Biochemist: The target is a DUF3244 domain-containing protein from Bacteroidales: MKKNKGERPRMPAMITVDCWYGNGELSIEFRDPEGECDITVTDTATGFTVTDTFDSTLPYTIYIGTPQSATITLSTEEGNTYYGEIH

The starting nanobody, numbered sequentially, is: QVQLVESGGGLVQAGGSLRLSCAASGSVSSIARRGWYRQAPGKQRELVATIKGDRILGYADSVKGRFTISRDNAKNTVYLQMNSLKPEDTAVYYCRHVEIRGGIIDRYWGQGTQVTVSS

This is the structural model for those sequences.
């Protein structure tokens, strides 16, 4: 999953989000928690979208099936946004 | 709209137990994410425990093995059983309730209940 910098000026402390996908499941883990996190996963072929929220202090897993391609957006309470793709 | 009613806080000696309750009413779904947060004076609010549906999602490391989150779906109530309490557990405890409907996220906090653990 690609990591993007936040929507505000960069601070010295870097925040890393680990993501992986397998068996229809997307897994997300924040190295340094950023509060609650909203996730949106969009199948780019059909437009079907799943929306959820979780607390970034805990590992998170969601079933998304096997889209041909999908976009993933994470938005955190600290104001950072992360983007990912599944091909 | 969701209304939250918290209860069960109070003063307890170290080593003791308390059970917090958070009843939800209104437009409550069975798959809402629910949980407990706490905030000690001068500190940031931190997650204690969270549950979604019947699935316990996790606990803060500082409370694992001592606290248990549970849910009674018939009463739309979430509990926090707190055992082996320590002075460090002293905080205001907040119930959290999050609804997701049609891709829209609605977030609710309780008013908080004080837990004080004396040594």
């Amino acid at each position: 999953m690609k990591k993007n910098k936040g929507e505000r000026p960069r601070m010295p402390a870097m925040i890393t989000v680990d993501c992986w996908y397998g068996n229809g499941e997307l897994s997300i883990e924040f190295r340094d928690p950023e509060g609650e996190c909203d996730i949106t996963v969009t199948d780019t072929a059909t437009g079907f979208t799943v929306t959820d929220t979780f607390d970034s202090t805990l590992p998170y897993t969601i079933y998304i099936g096997t889209p041909q391609s999908a976009t993933i957006t994470l938005s955190t309470e600290e104001g950072n946004t992360y983007y990912g793709e599944i091909h | 709209q969701v209304q939250l009613v918290e209860s069960g806080g109070g003063l307890v000696q170290a080593g003791g137990s308390l059970r917090l309750s958070c009843a939800a009413s209104g437009s409550v779904s069975s798959i809402a994410r629910r949980g407990w947060y706490r905030q000690a004076p001068g500190k940031q609010r931190e997650l204690v425990a969270t549950i979604k549906g019947d699935r316990i999602l996790g606990y803060a490391d500082s409370v694992k093995g001592r606290f248990t989150i549970s849910r009674d779906n018939a009463k739309n109530t979430v509990y926090l059983q707190m055992n082996s309490l320590k002075p460090e557990d002293t905080a205001v405890y907040y119930c959290r309730h999050v609804e997701i409907r049609g891709g829209i996220i609605d977030r609710y906090w309780g008013q908080g209940t004080q837990v004080t653990v004396s040594s």

Structural biologist: All structures and binding effects here are computed, not measured, and may be mistaken.

Biochemist: The binder's CDR2 Lys52 forms a salt bridge with target Asp52. Is Lys52His a predicted improvement over our reference, the starting design?

Structural biologist: No, it's a step backward. Histidine, shorter and mostly neutral, holds no steady contact, and losing the charge pair probably hurts.

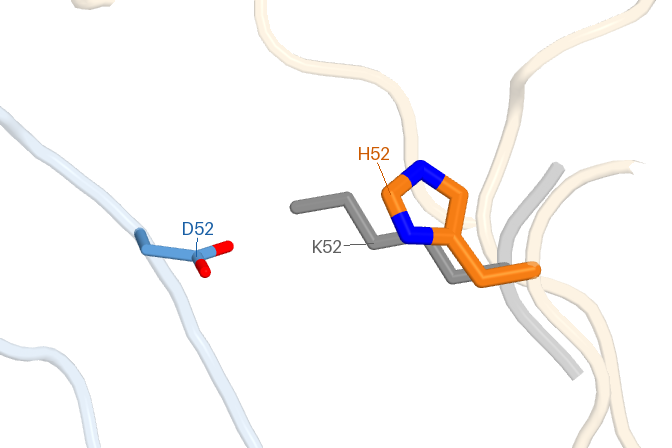
Lys52His near target Asp52, with the old side chain gray, the new orange and target residues blue. Here and below, any dashes link polar atoms that lie close in one sampled model; only those that persist from model to model count as bonds in the text.

Biochemist: CDR1 Arg33 pairs with target Glu36, hydrogen-bonds to Thr53's backbone and rests against Phe54. Which way does Arg33Ser move predicted binding?

Structural biologist: Sharply downward. No reliable binding arrangement emerges, presumably because serine lacks arginine's reach and charge.

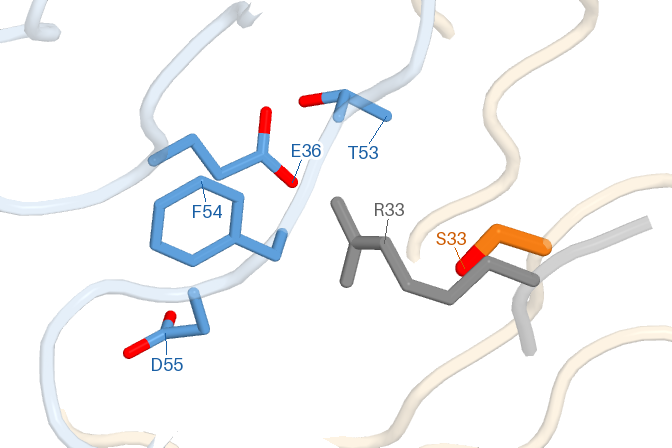
Arg33Ser with target Glu36, Thr53, Phe54 and Asp55.

Biochemist: CDR2 Leu57 grazes target Leu58. I need a binder at least as good as the reference. Is Leu57Pro expected to clear that bar?

Structural biologist: Yes, and it surpasses it, becoming the reference. Proline makes no steady contact, but binder Arg55 gains a salt bridge to target Asp52, and binder Ile100 meets target Thr51. Proline may favor a useful loop shape.

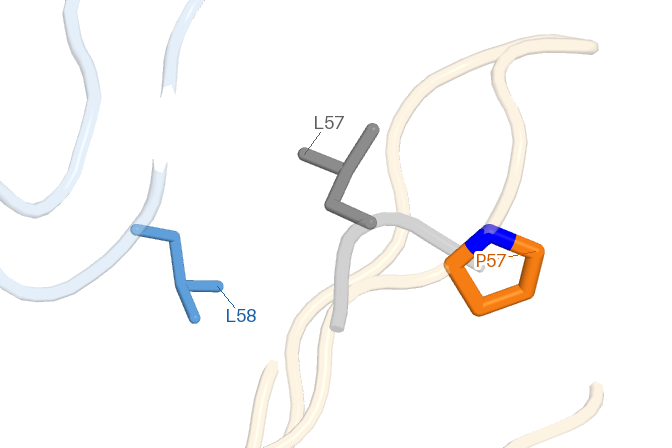
Leu57Pro beside target Leu58.

Biochemist: With proline in place, binder Lys52 still pairs with target Asp52. Does predicted binding rise after Lys52His now?

Structural biologist: No, it falls. Histidine only brushes target Asp52 and Thr53, and binder Arg33 loses its hydrogen bonds to Thr53. Nothing seems to make up for the lysine.

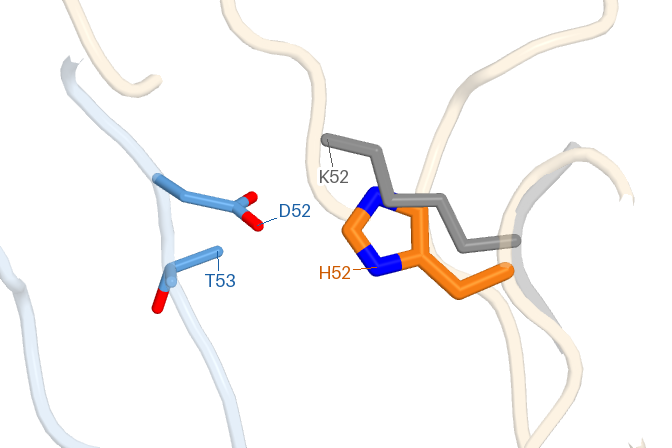
Lys52His with target Asp52 and Thr53.

Biochemist: CDR3 Val98 lightly touches target Thr53. Does Val98Lys improve on the reference in the predictions?

Structural biologist: No, it's a setback. Lysine gains a salt bridge to target Glu36 and a hydrogen bond to Thr53, but binder Arg33 leaves target Glu36 and Phe54 for Asp52. Binder Lys52 already pairs there, so positive charges may be crowding.

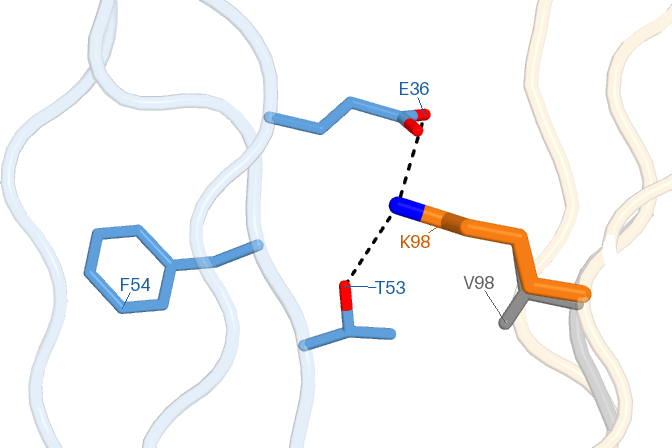
Val98Lys with target Glu36, Thr53 and Phe54.

Biochemist: Next is Lys52His/Val98Lys/Gly103Thr, adding a change at a CDR3 glycine that skims target Thr51. Which direction does predicted binding take?

Structural biologist: Upward, making this the reference. Binder Lys98 holds target Glu36 and Thr53, binder Arg33 again switches to target Asp52, and the new threonine brushes target Thr49 and Thr51. Two changes that hurt separately may suit each other, with histidine making room for Arg33. The threonine could also contribute, so none gets individual credit.

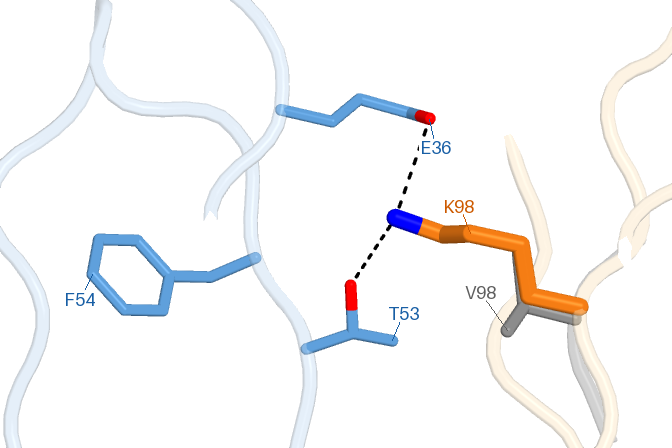
Val98Lys with target Glu36, Thr53 and Phe54.

Biochemist: CDR3 Ile105 sits against target Asp38, Thr51 and Thr53. Is Ile105Phe predicted to be at least as good?

Structural biologist: No, it falls far short. Phenylalanine keeps those neighbors and adds target Asp52, so the contacts don't explain the loss. Perhaps the ring fits these strands poorly.

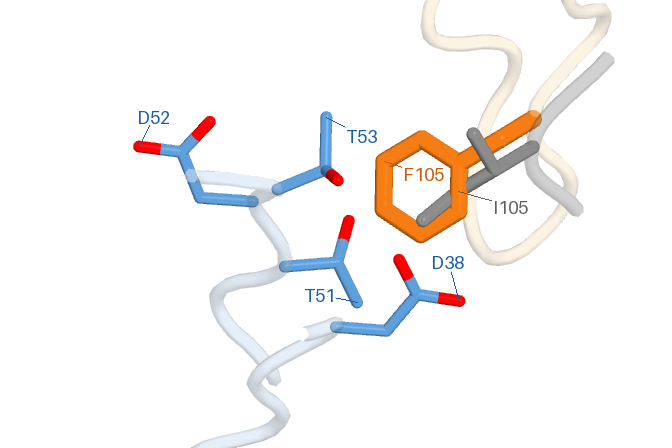
Ile105Phe with target Asp38, Thr51, Asp52 and Thr53.

Biochemist: Binder Arg33 and Lys98 pair with target Asp52 and Glu36, respectively, while CDR3 Gly102 grazes target Thr51. Does modelled binding rise after Arg33Val/Lys98Ile/Gly102Tyr?

Structural biologist: No, it plunges, leaving no dependable complex. Removing two positive charges facing acidic residues is the likely cause, though this variant can't separate the changes.

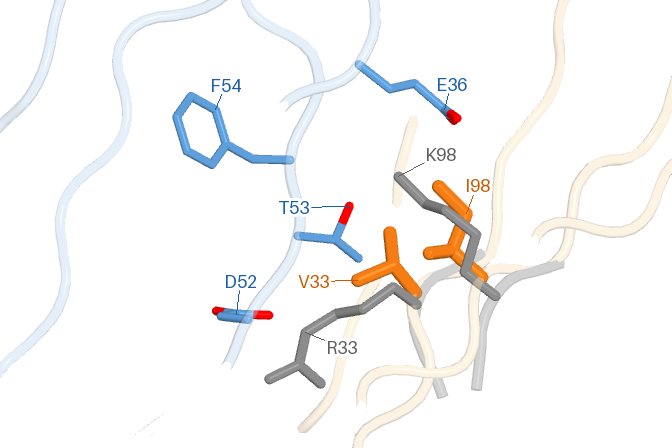
Lys98Ile and Arg33Val overlaid on the reference's pose, with target Glu36, Asp52, Thr53 and Phe54.

Biochemist: CDR3 Arg107 makes a salt bridge with target Asp38. Is Arg107Leu a predicted improvement?

Structural biologist: No, it's a big step backward, with no trustworthy placement on the target. Leucine cannot pair with a carboxylate, which suggests this charge helps anchor the loop.

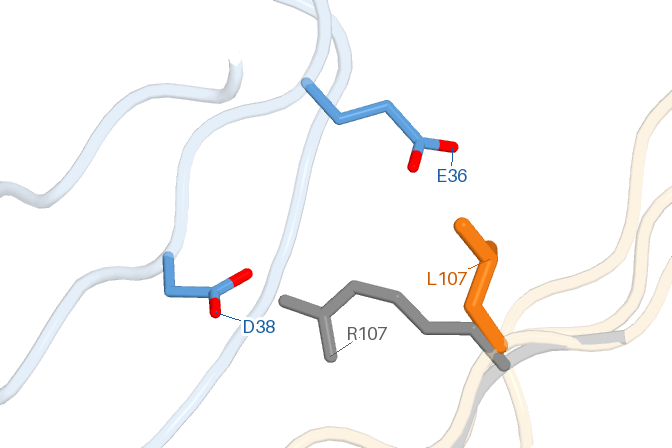
Arg107Leu overlaid on the reference's pose, with target Glu36 and Asp38.

Biochemist: Back to binder Ile105, against target Asp38, Thr51 and Thr53. Where does Ile105Leu send predicted binding?

Structural biologist: Steeply downward, and the binding arrangement becomes uncertain. Leucine is the same size but branches farther from the backbone, so shape apparently matters beyond hydrophobicity.

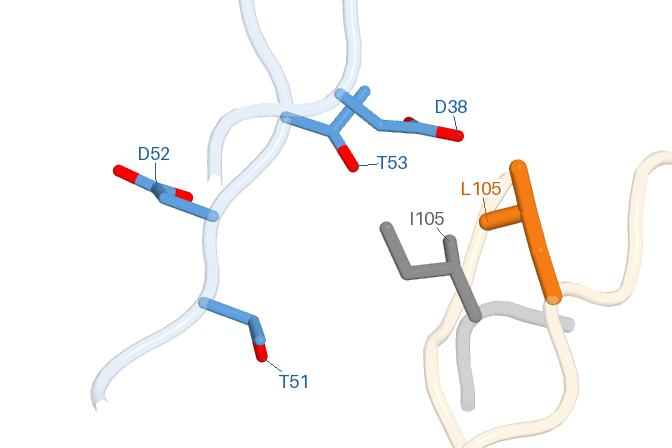
Ile105Leu with target Asp38, Thr51, Asp52 and Thr53.

Biochemist: CDR1 Ile31 has no steady contact with the target. Is Ile31Asn expected to at least match the reference?

Structural biologist: Yes, it surpasses it and takes its place. Asparagine makes no steady contact either. Binder Arg107 gains a salt bridge to target Glu36, while binder Tyr37 loses packing against target Asp55. Any benefit seems indirect, and its cause is unclear.

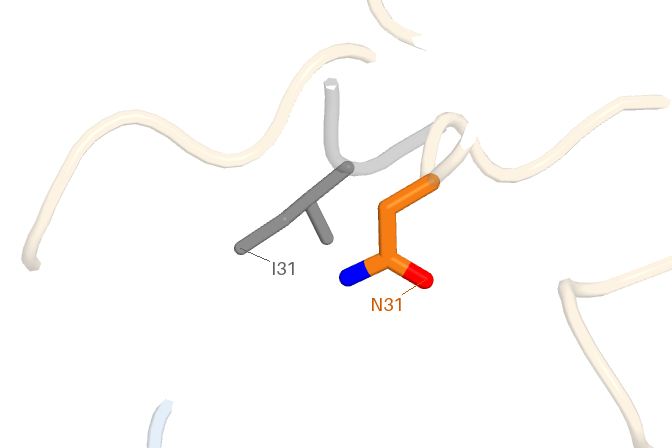
Ile31Asn, with no target residue close enough to draw.

Biochemist: Pro57Leu/Lys98Val/Thr103Gly restores three starting residues. The proline has no steady contact, the lysine holds target Glu36 and Thr53, and the threonine brushes target Thr49 and Thr51. Does predicted binding rise?

Structural biologist: No, it falls a long way. Valine keeps only packing against target Thr53, and binder Arg33 returns from target Asp52 to Glu36. Binder His52 now lacks the changes that accompanied its gain, which fits their depending on one another.

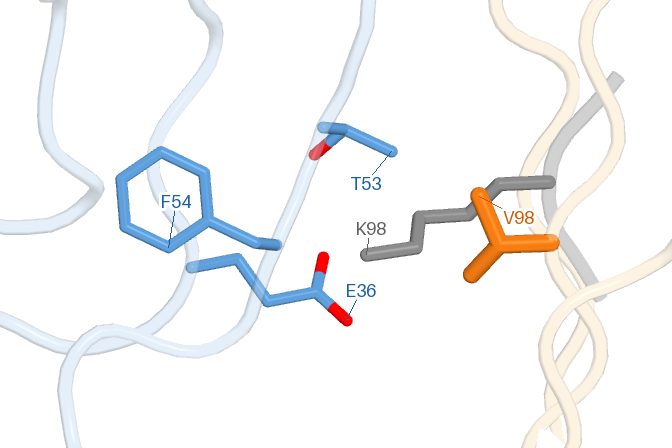
Lys98Val with target Glu36, Thr53 and Phe54.

Biochemist: Binder Lys98 pairs with target Glu36 and hydrogen-bonds to Thr53. Is Lys98Glu a computed improvement?

Structural biologist: No, it's far worse, and no credible complex forms. Glutamate would face another carboxylate, probably turning attraction into repulsion.

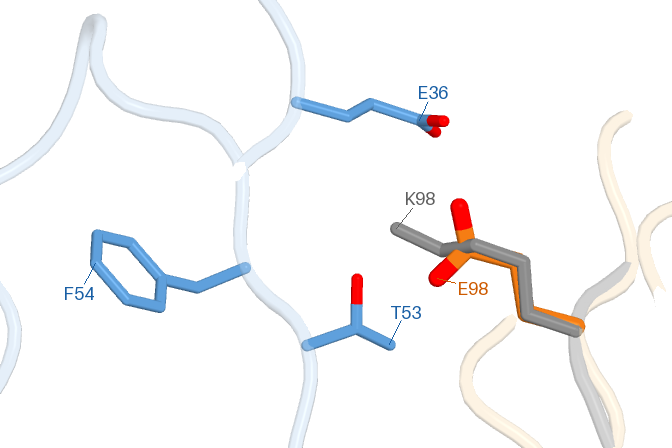
Lys98Glu overlaid on the reference's pose, with target Glu36, Thr53 and Phe54.

Biochemist: CDR2 Gly58 and Tyr59 skim target Leu58, and binder Ile105 lies against target Asp38, Thr51 and Thr53. Which way does Gly58Arg/Tyr59Thr/Ile105Pro shift predicted binding?

Structural biologist: Far downward, with no reliable placement. Losing Ile105 is a plausible cause, given its other replacements, but the CDR2 changes could hurt too.

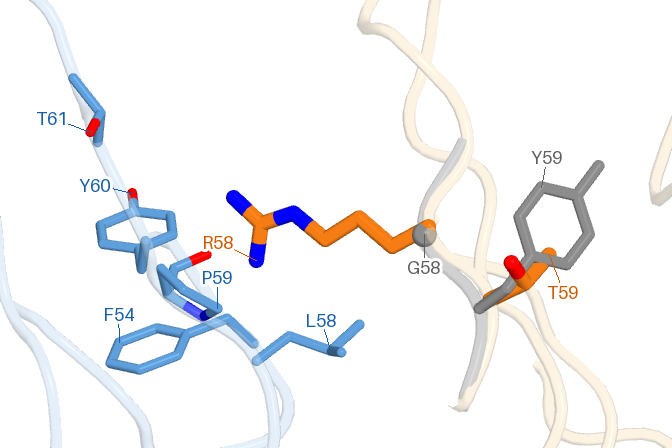
Gly58Arg and Tyr59Thr overlaid on the reference's pose, with target Phe54, Leu58, Pro59, Tyr60 and Thr61.

Biochemist: Binder Gly102 just reaches target Thr51. Is Gly102Tyr alone predicted to meet the reference's standard?

Structural biologist: Yes, it roughly matches it, so the reference stays. Tyrosine only grazes target Thr49 and Thr51, suggesting a tolerant edge of the interface. That points to the lost charges in the earlier variant containing it.

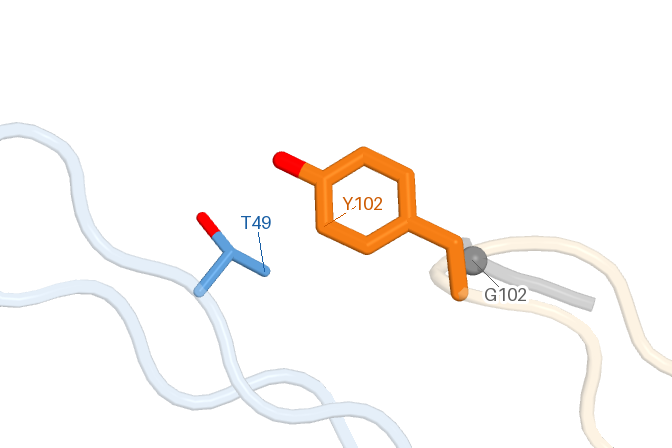
Gly102Tyr beside target Thr49.

Biochemist: Binder Lys98 still engages target Glu36 and Thr53. Does predicted binding rise after Lys98Ile alone?

Structural biologist: No, it falls, though less than with glutamate. Isoleucine keeps packing against target Thr53 but loses the salt bridge and hydrogen bond, which probably matter now that binder Arg33 faces target Asp52.

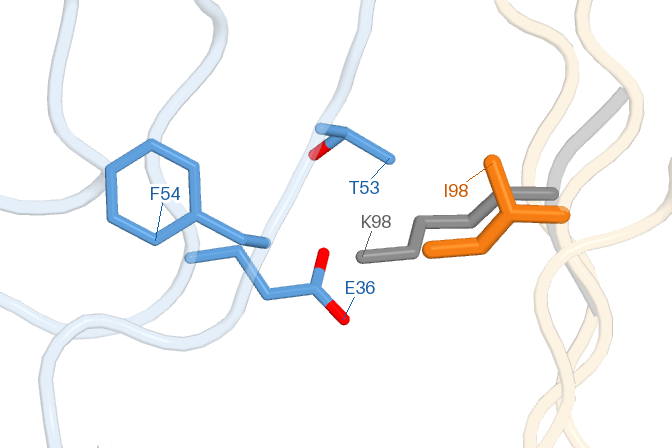
Lys98Ile with target Glu36, Thr53 and Phe54.

Biochemist: Which design is best overall?

Structural biologist: The one carrying Ile31Asn/Lys52His/Leu57Pro/Val98Lys/Gly103Thr, predicted to bind far better than the start, with a confidently modelled interface: QVQLVESGGGLVQAGGSLRLSCAASGSVSSNARRGWYRQAPGKQRELVATIHGDRIPGYADSVKGRFTISRDNAKNTVYLQMNSLKPEDTAVYYCRHKEIRGTIIDRYWGQGTQVTVSS

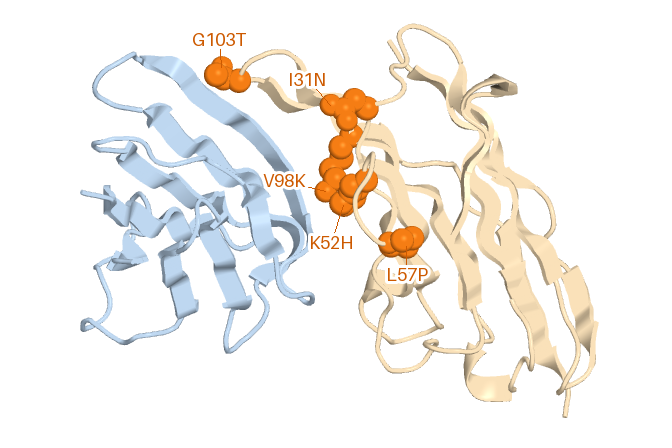
The final complex, target pale blue and binder pale orange, with side chains that differ from the start as orange spheres.

Biochemist: What does this target want from a binder?

Structural biologist: The predictions favor long, positive side chains facing its acidic strands. Binder Arg96, Lys98 and Arg107 pair with target Glu36, Arg107 also with target Asp38, and binder Arg33 and Arg55 with target Asp52. Between those charges, the binder's Ile100 and Ile105 cover the surface around target Thr51, with isoleucine preferred at 105 over everything tried.

In the framework, Tyr37 hydrogen-bonds to target Glu36 and Asp55, Leu47 rests against target Asp55 and Leu58, and Arg45 pairs with target Glu77, though none of these was varied. Binder Pro57 and Asn31 appear to help indirectly.

The predictions argue against stripping the charge from binder Arg33 or Arg107, putting an acid at 98, or reshaping Ile105. They favor keeping the binder's His52, Lys98 and Thr103 together, since the first two each hurt when introduced alone.